Researcher: The target is a halobacterial output domain-containing protein from Halobaculum, possibly just one domain of it: MNPDPAESVSVSYDPETGEYTGAFDPDVLDASIAVVEATAAIRREEPDRHAPLFEVIDPDALDRICDRSGDDDVHVEFSYLDHRVLVRSGGEISIAPIPSE

The starting nanobody, numbered sequentially along its chain, is: QVQLQESGGGLVQAGGSLTLSCAVSGLDLDDYNLGWFRQAPGKEREFVAAIQADGETRYYTDSVKGRFTISRDNAKNTVFLQMNSLKPEDTAVYYCAAKTPLGNGALVDAEEYPYWGQGTQVTVSS

A model of the two together, with the target as the first chain:
Amino acid sequence: MNPDPAESVSVSYDPETGEYTGAFDPDVLDASIAVVEATAAIRREEPDRHAPLFEVIDPDALDRICDRSGDDDVHVEFSYLDHRVLVRSGGEISIAPIPSE
Amino acid sequence: QVQLQESGGGLVQAGGSLTLSCAVSGLDLDDYNLGWFRQAPGKEREFVAAIQADGETRYYTDSVKGRFTISRDNAKNTVFLQMNSLKPEDTAVYYCAAKTPLGNGALVDAEEYPYWGQGTQVTVSS
């Protein structure tokens, strides 16, 4: 059992691209949870102060892209909390701010 | 009487671009998830791209990352696949498909789609 069951997704910032990248283990953590945690960490706010993920993407559908063990790798792109989010079936996350101007 | 009609296929040199279109009749795109699949000779049909009914969420196979873009125009009831930086391995028959958002949500699985177009050939030469 993981001693920190609310383990957050660690993200690394690349100032050249303006993107945050991170990874999660889809066998341990659902992709929908990983997205919420990573976005909250980038915005430095508690997740409960944000619009729910289900308003922009079906969380069950997002989680299921990672259930395709042994299939070709796929990724999904969507907008959440003024960020472009990319999730790969292998457990990679990329998050970039959407320019306001 | 749902009908999907692909167009825009053809012969193109490697590095070139094509835009595929899929005109849809008998359903309203606002209520459907749309996808593109392809089948090369001797291979199984494989997922290429999909767009959710909301028009904002897009799925892609990793081999087309950064090269292909799916989009839709609900006023024209048409879905598009913009294909850039084409490679010989992109050679295939490309199929447009539609499904309702109901079910298990697996937009990447061909067996979840009840509605299909007839396919359009894309051939990429070196």

Where do they meet?

Modeller: The site spans the target's strand from Val74 to Ser79 and nearby helix and loop residues, including Ile57, Ala61, Arg64, Ile65 and Arg68. The binder's CDR2 and adjoining framework pair with the strand, while CDR3 reaches Arg68. Every structure and outcome here is computed, with nothing measured.

Researcher: Binder Gly105, in CDR3, grazes target Ala61. What's the likely effect of p.Gly105Met?

Modeller: Likely no real change in binding. Methionine packs against Ala61, but binder Thr61 loses a hydrogen bond to the backbone of target Asp73, perhaps offsetting that. The starting design remains the current lead.

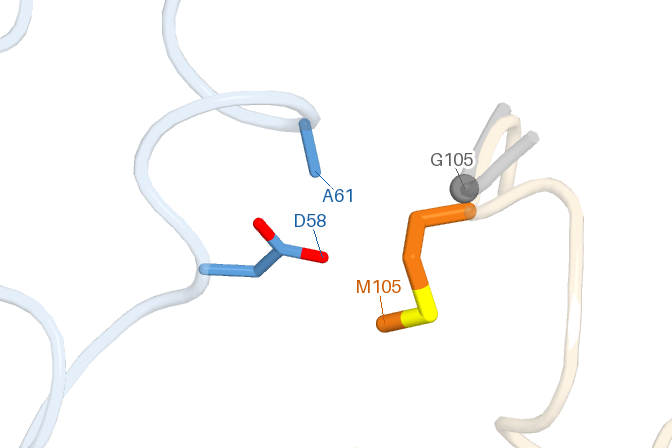
The p.Gly105Met edit beside target Asp58 and Ala61, with the old residue gray, the new one orange and target residues blue. The close-ups each come from a single predicted structure, whose polar contacts are dashed; the text counts only contacts that most of the models share.

Researcher: Suppose we swap in p.Glu56Lys and p.Asn104Arg. CDR2's Glu56 brushes target Glu77 and Phe78, and CDR3's Asn104 brushes target Arg64. Is that an upgrade?

Modeller: More of a wash, as predicted, so neither is kept. Lys56 stays peripheral despite the reversed charge, and Arg104's backbone hydrogen bond to Arg64 brings no evident benefit.

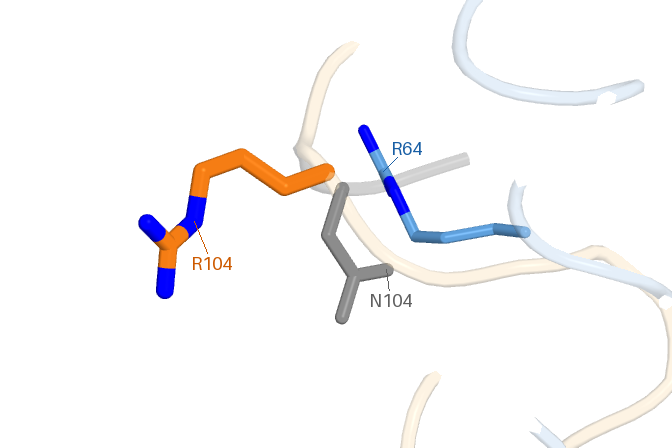
The p.Asn104Arg edit beside target Arg64.

Researcher: Sort p.Leu29Phe with p.Gly105Ala into stronger, weaker or unchanged. Leu29, in CDR1, has no stable target contact, and Gly105 grazes target Ala61.

Modeller: A stronger binder in the predictions, and this becomes the current lead. Ala105 packs against Ala61, while Phe29 stays off the target. Alanine may steady the loop, or phenylalanine the fold, but this trial cannot separate them.

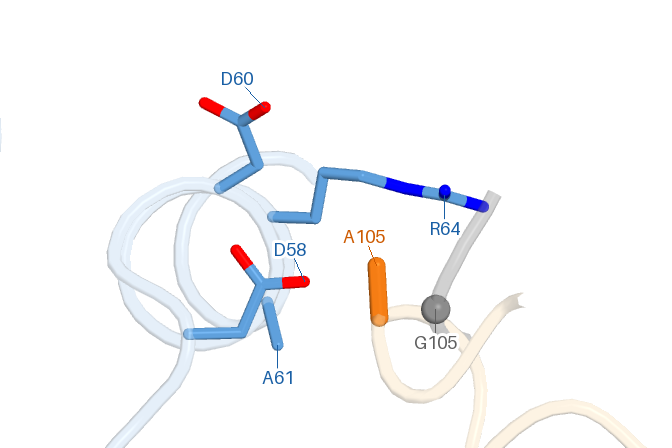
The p.Gly105Ala edit among target Asp58, Asp60, Ala61 and Arg64.

Researcher: Leu34, also in CDR1, makes no lasting target contact. With p.Leu34Met, should we expect improvement?

Modeller: Expect no meaningful change. Methionine is similarly hydrophobic and also stays clear of the target. The current lead stands.

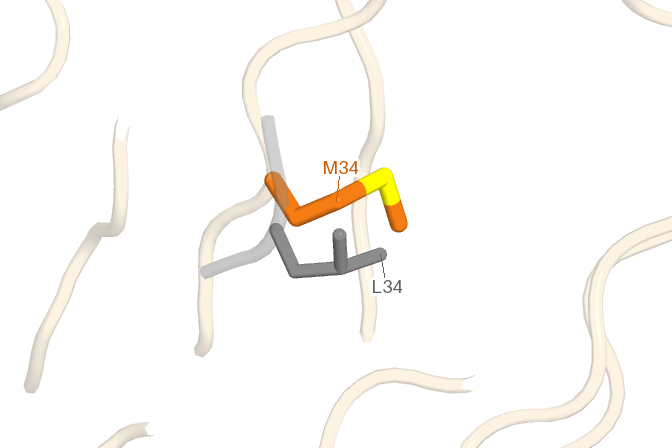
The p.Leu34Met edit, with no target residue near enough to draw.

Researcher: In CDR2, Gln52 lightly touches target Val56 and Ile57, and Thr57 rests on target Phe78. What's the likely effect of p.Gln52Gly with p.Thr57Arg?

Modeller: Likely a loss in binding, so both are dropped. Gly52 loses touch, and Arg57 packs on target Ile57 instead of Phe78. Binder Glu56 gains a hydrogen bond to target Ser79, and binder Ala106 meets target Arg64. A long, charged residue may suit the hydrophobic patch poorly, though the glycine could also be responsible.

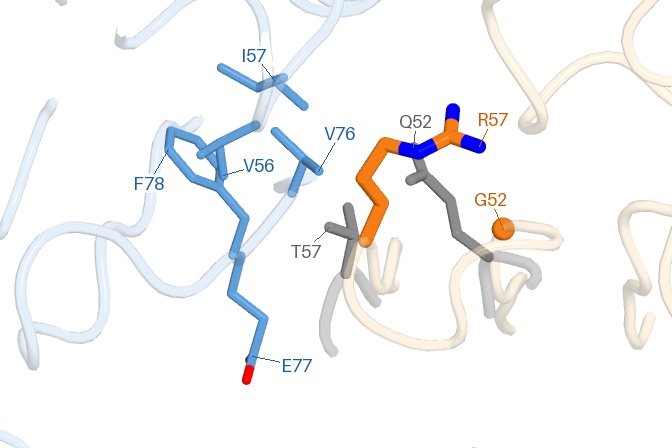
The p.Thr57Arg and p.Gln52Gly edits near target Val56, Ile57 and Phe78.

Researcher: Suppose we try p.Thr57Asn with p.Asn104Gly. Thr57 sits against target Phe78, while Asn104 now has no persistent contact. An upgrade?

Modeller: No, a large predicted downgrade, and the pair is discarded. No reliable pose emerges, so new contacts cannot be read. Asparagine may be too polar for that patch, or glycine may loosen CDR3.

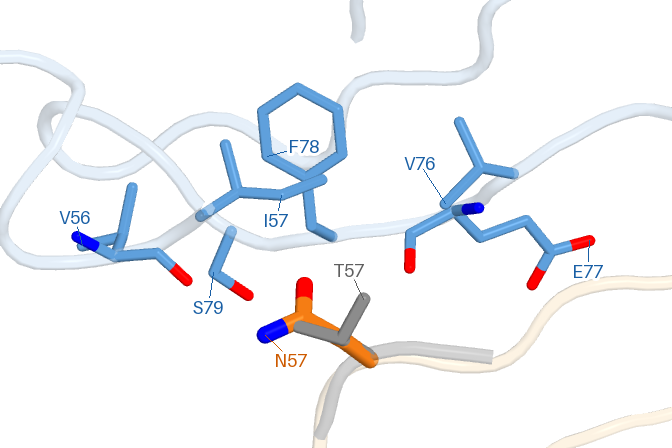
The p.Thr57Asn edit, overlaid on the earlier design's pose, near target Val56, Ile57 and Phe78.

Researcher: CDR3's Asp109 only skims target Arg68 in the current lead. Is p.Asp109Glu stronger, weaker or unchanged?

Modeller: Unchanged, by prediction, so aspartate stays. The longer glutamate forms a salt bridge with Arg68, but competition from water may leave such a bridge worth little.

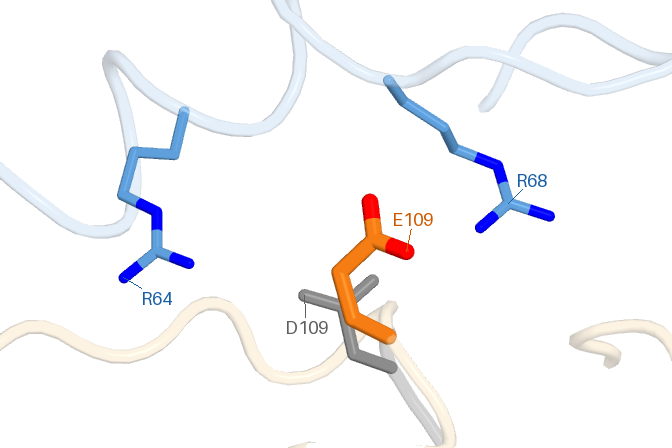
The p.Asp109Glu edit near target Arg64 and Arg68.

Researcher: CDR2's Tyr59 packs against target Ile65 and Val76, and Gln52 brushes target Val56 and Ile57. Should we expect improvement from p.Gln52His with p.Tyr59Ser?

Modeller: No, expect a decline, and neither carries forward. His52 has no stable contact, and Ser59 reaches Val76 but not Ile65. Serine probably leaves space the ring filled, although the histidine may contribute.

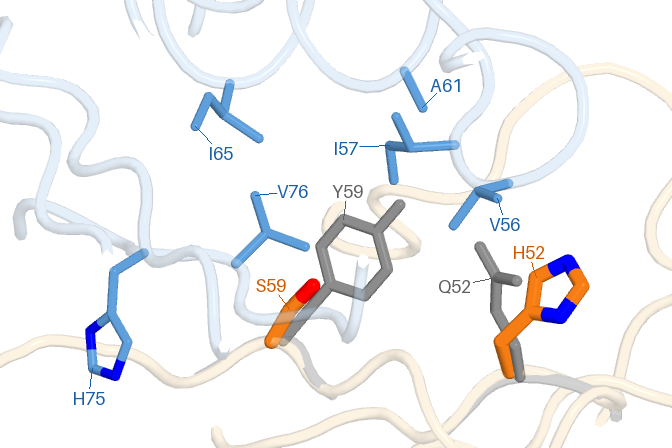
The p.Tyr59Ser and p.Gln52His edits near target Val56, Ile57, Ile65 and Val76.

Researcher: Binder Glu56 has a backbone hydrogen bond to target Arg84, and CDR3's Ala106 grazes target Arg64. What's the likely effect of p.Glu56Tyr with p.Ala106Glu?

Modeller: Likely weaker binding, so the current lead holds. Tyr56 lacks that bond and only brushes target Glu77 and Phe78. Glu106 forms no salt bridge with Arg64, so it may bring a charge without a partner. The cause remains unclear.

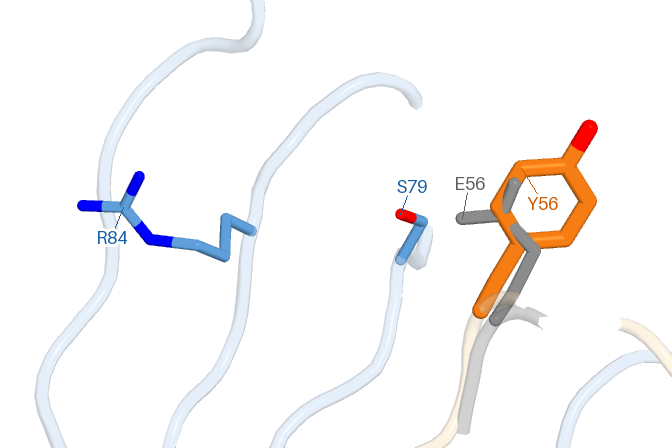
The p.Glu56Tyr edit near target Ser79 and Arg84.

Researcher: Suppose p.Tyr59Met goes in alone, replacing the ring that lies on target Ile65 and Val76. An upgrade?

Modeller: No, a predicted downgrade, so tyrosine stays. Methionine touches both residues, and binder Glu56 gains a hydrogen bond to target Ser79. The contacts don't explain the loss, but a flexible chain may fill the space less well than a flat, rigid ring.

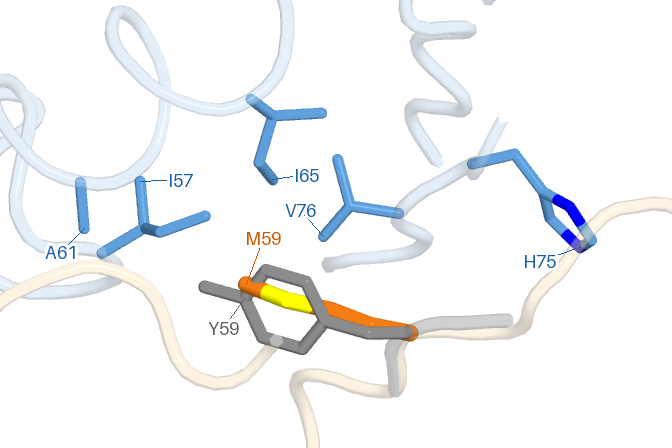
The p.Tyr59Met edit among target Ile57, Ile65 and Val76.

Researcher: CDR2's Arg58 pairs backbone to backbone with target Glu77 and lies near the like-charged target Arg84. Which bin does p.Arg58Lys fall in: stronger, weaker or unchanged?

Modeller: No change is predicted, and arginine is retained. Lysine keeps the backbone bond and is likewise long and positive. It no longer sits close to Arg84, with no apparent benefit.

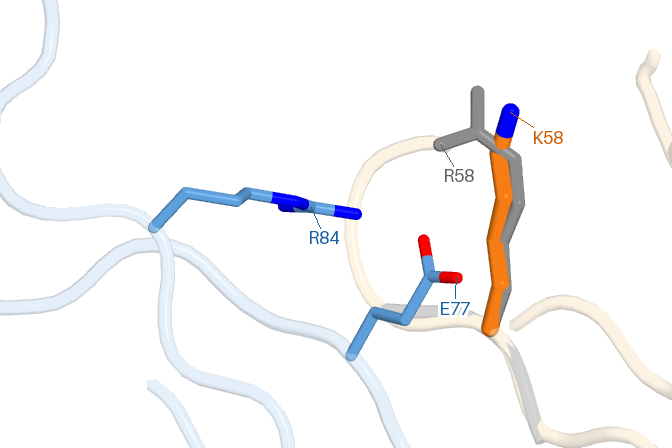
The p.Arg58Lys edit beside target Glu77 and Arg84.

Researcher: If we introduce p.Arg58Thr at that same spot, paired with target Glu77 and near Arg84, should we expect improvement?

Modeller: No, expect a steep decline, and the edit is dropped. The backbone bond survives, Thr58 hydrogen-bonds to Arg84, and binder Glu56 bonds to target Ser79, so the contacts offer no explanation. Since lysine is tolerated, length or positive charge near Glu77 may matter.

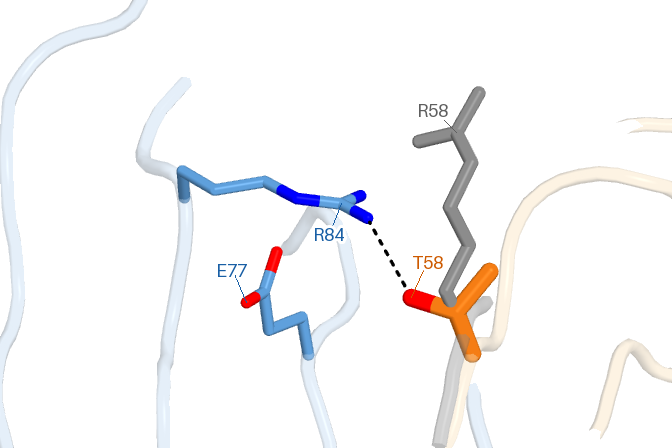
The p.Arg58Thr edit beside target Glu77 and Arg84.

Researcher: Binder Thr57 rests against target Phe78. What's the likely effect of p.Thr57Val?

Modeller: Likely a gain in binding, and it joins the current lead. Val57 packs against target Val56, Ile57 and Phe78, and binder Gln52 gains a hydrogen bond to Val56's backbone. Valine keeps threonine's branched shape but exchanges a hydroxyl for a methyl, which plausibly suits these hydrophobic neighbours.

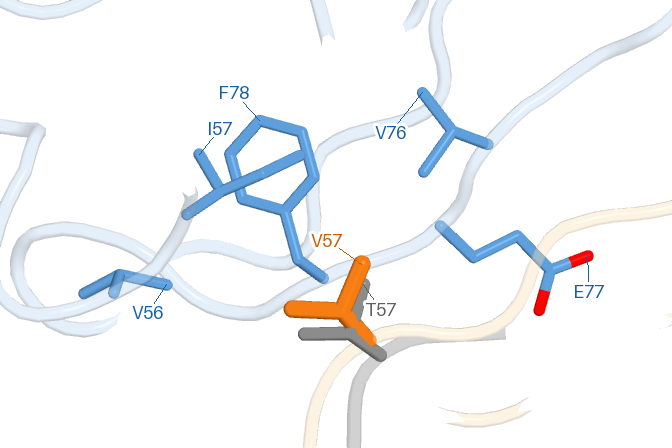
The p.Thr57Val edit among target Val56, Ile57 and Phe78.

Researcher: Suppose we add p.Glu56Gly and p.Lys99Thr. Glu56 now skims target Glu77, Phe78 and Ser79, while CDR3's Lys99 has no stable contact. An upgrade?

Modeller: The prediction is a wash, so neither is adopted. Gly56 skims the same residues and Thr99 stays off the target, suggesting that neither side chain contributes much.

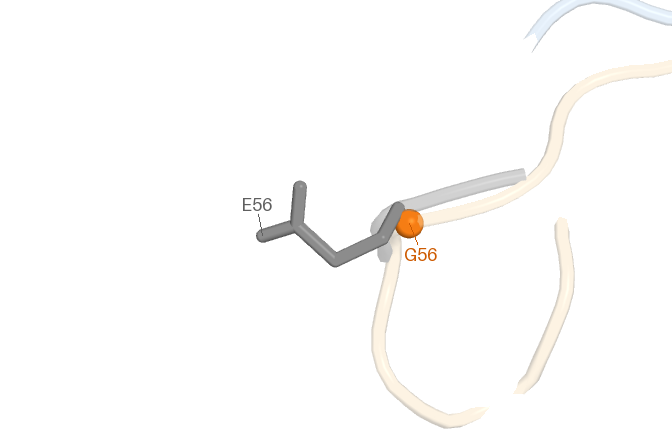
The p.Glu56Gly edit, with no target residue near enough to draw.

Researcher: Sort p.Glu56Met alone, again starting from that light touch on target Glu77, Phe78 and Ser79. Stronger, weaker or unchanged?

Modeller: Unchanged in the predictions, so glutamate stays. Methionine is just as peripheral, although binder Ala105 now packs on target Arg64. Position 56 seems to offer a hydrophobic side chain little to grip.

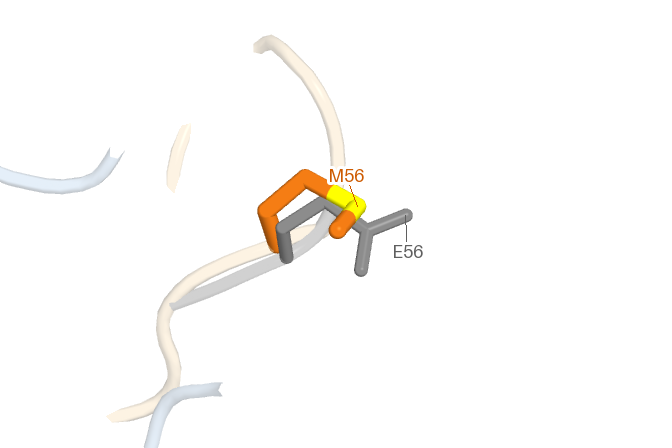
The p.Glu56Met edit, with no target residue close enough to show.

Researcher: Binder Tyr59 still covers target Ile65 and Val76. Should we expect p.Tyr59Gln to improve things?

Modeller: No, expect a large decline, and the current lead is kept. Glutamine reaches both residues, but binder Gln52 loses its bond to target Val56. A polar amide probably substitutes poorly for a ring against this hydrophobic surface.

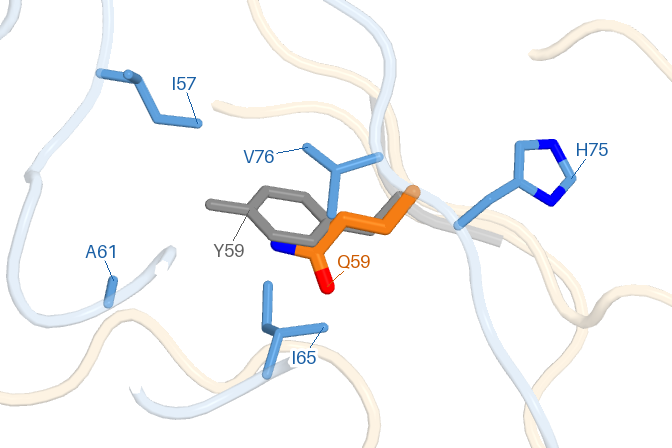
The p.Tyr59Gln edit among target Ile57, Ile65 and Val76.

Researcher: CDR3's Val108 packs against target Arg68. What's the likely effect of p.Val108Ile?

Modeller: Likely no real change, so valine stays. Isoleucine keeps that contact and also reaches target Ile65, but one extra carbon apparently adds too little to matter.

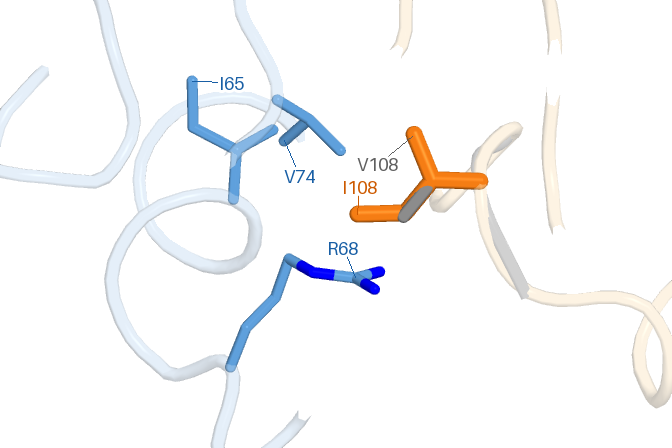
The p.Val108Ile edit near target Ile65, Arg68 and Val74.

Researcher: Which design is best overall?

Modeller: The one carrying p.Leu29Phe, p.Thr57Val and p.Gly105Ala. It is predicted to bind far better than the start, though its modelled interface is only moderately confident. Its sequence is: QVQLQESGGGLVQAGGSLTLSCAVSGLDFDDYNLGWFRQAPGKEREFVAAIQADGEVRYYTDSVKGRFTISRDNAKNTVFLQMNSLKPEDTAVYYCAAKTPLGNAALVDAEEYPYWGQGTQVTVSS

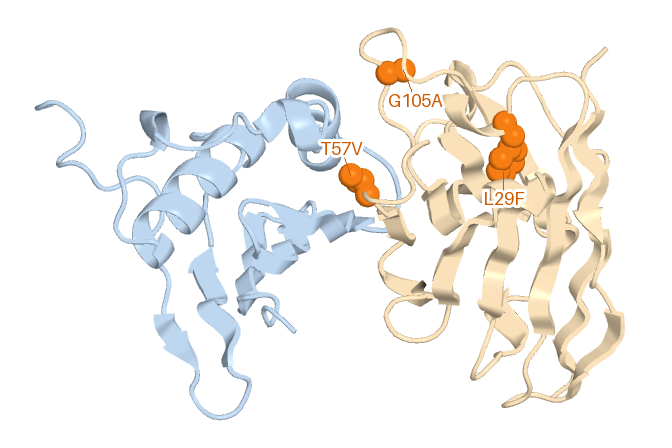
The final complex, with the target pale blue, the binder pale orange and side chains changed from the start as orange spheres.

Researcher: What does this target want from a binder?

Modeller: The predictions favor strand pairing with hydrophobic packing alongside. Binder residues 58, 60 and 62 make backbone bonds to target Glu77, His75 and Asp73. Binder Phe47 packs on target Val74, and binder Asp62 forms a salt bridge with target Arg88, though neither was varied.

On the binder, they favor a small, branched hydrophobe at 57 for target Val56, Ile57 and Phe78, a long positive side chain at 58, and tyrosine at 59 over target Ile65 and Val76. Valine or isoleucine serves at 108, against target Arg68. Phe29 and Ala105 are supported only as a pair.

They disfavor threonine at 58 and flexible or polar replacements for the ring at 59. Polar substitutions at 57 and replacing Gln52 also look risky, though those appear only in combined edits. Extra contacts from binder positions 108 or 109 bring no clear predicted gain.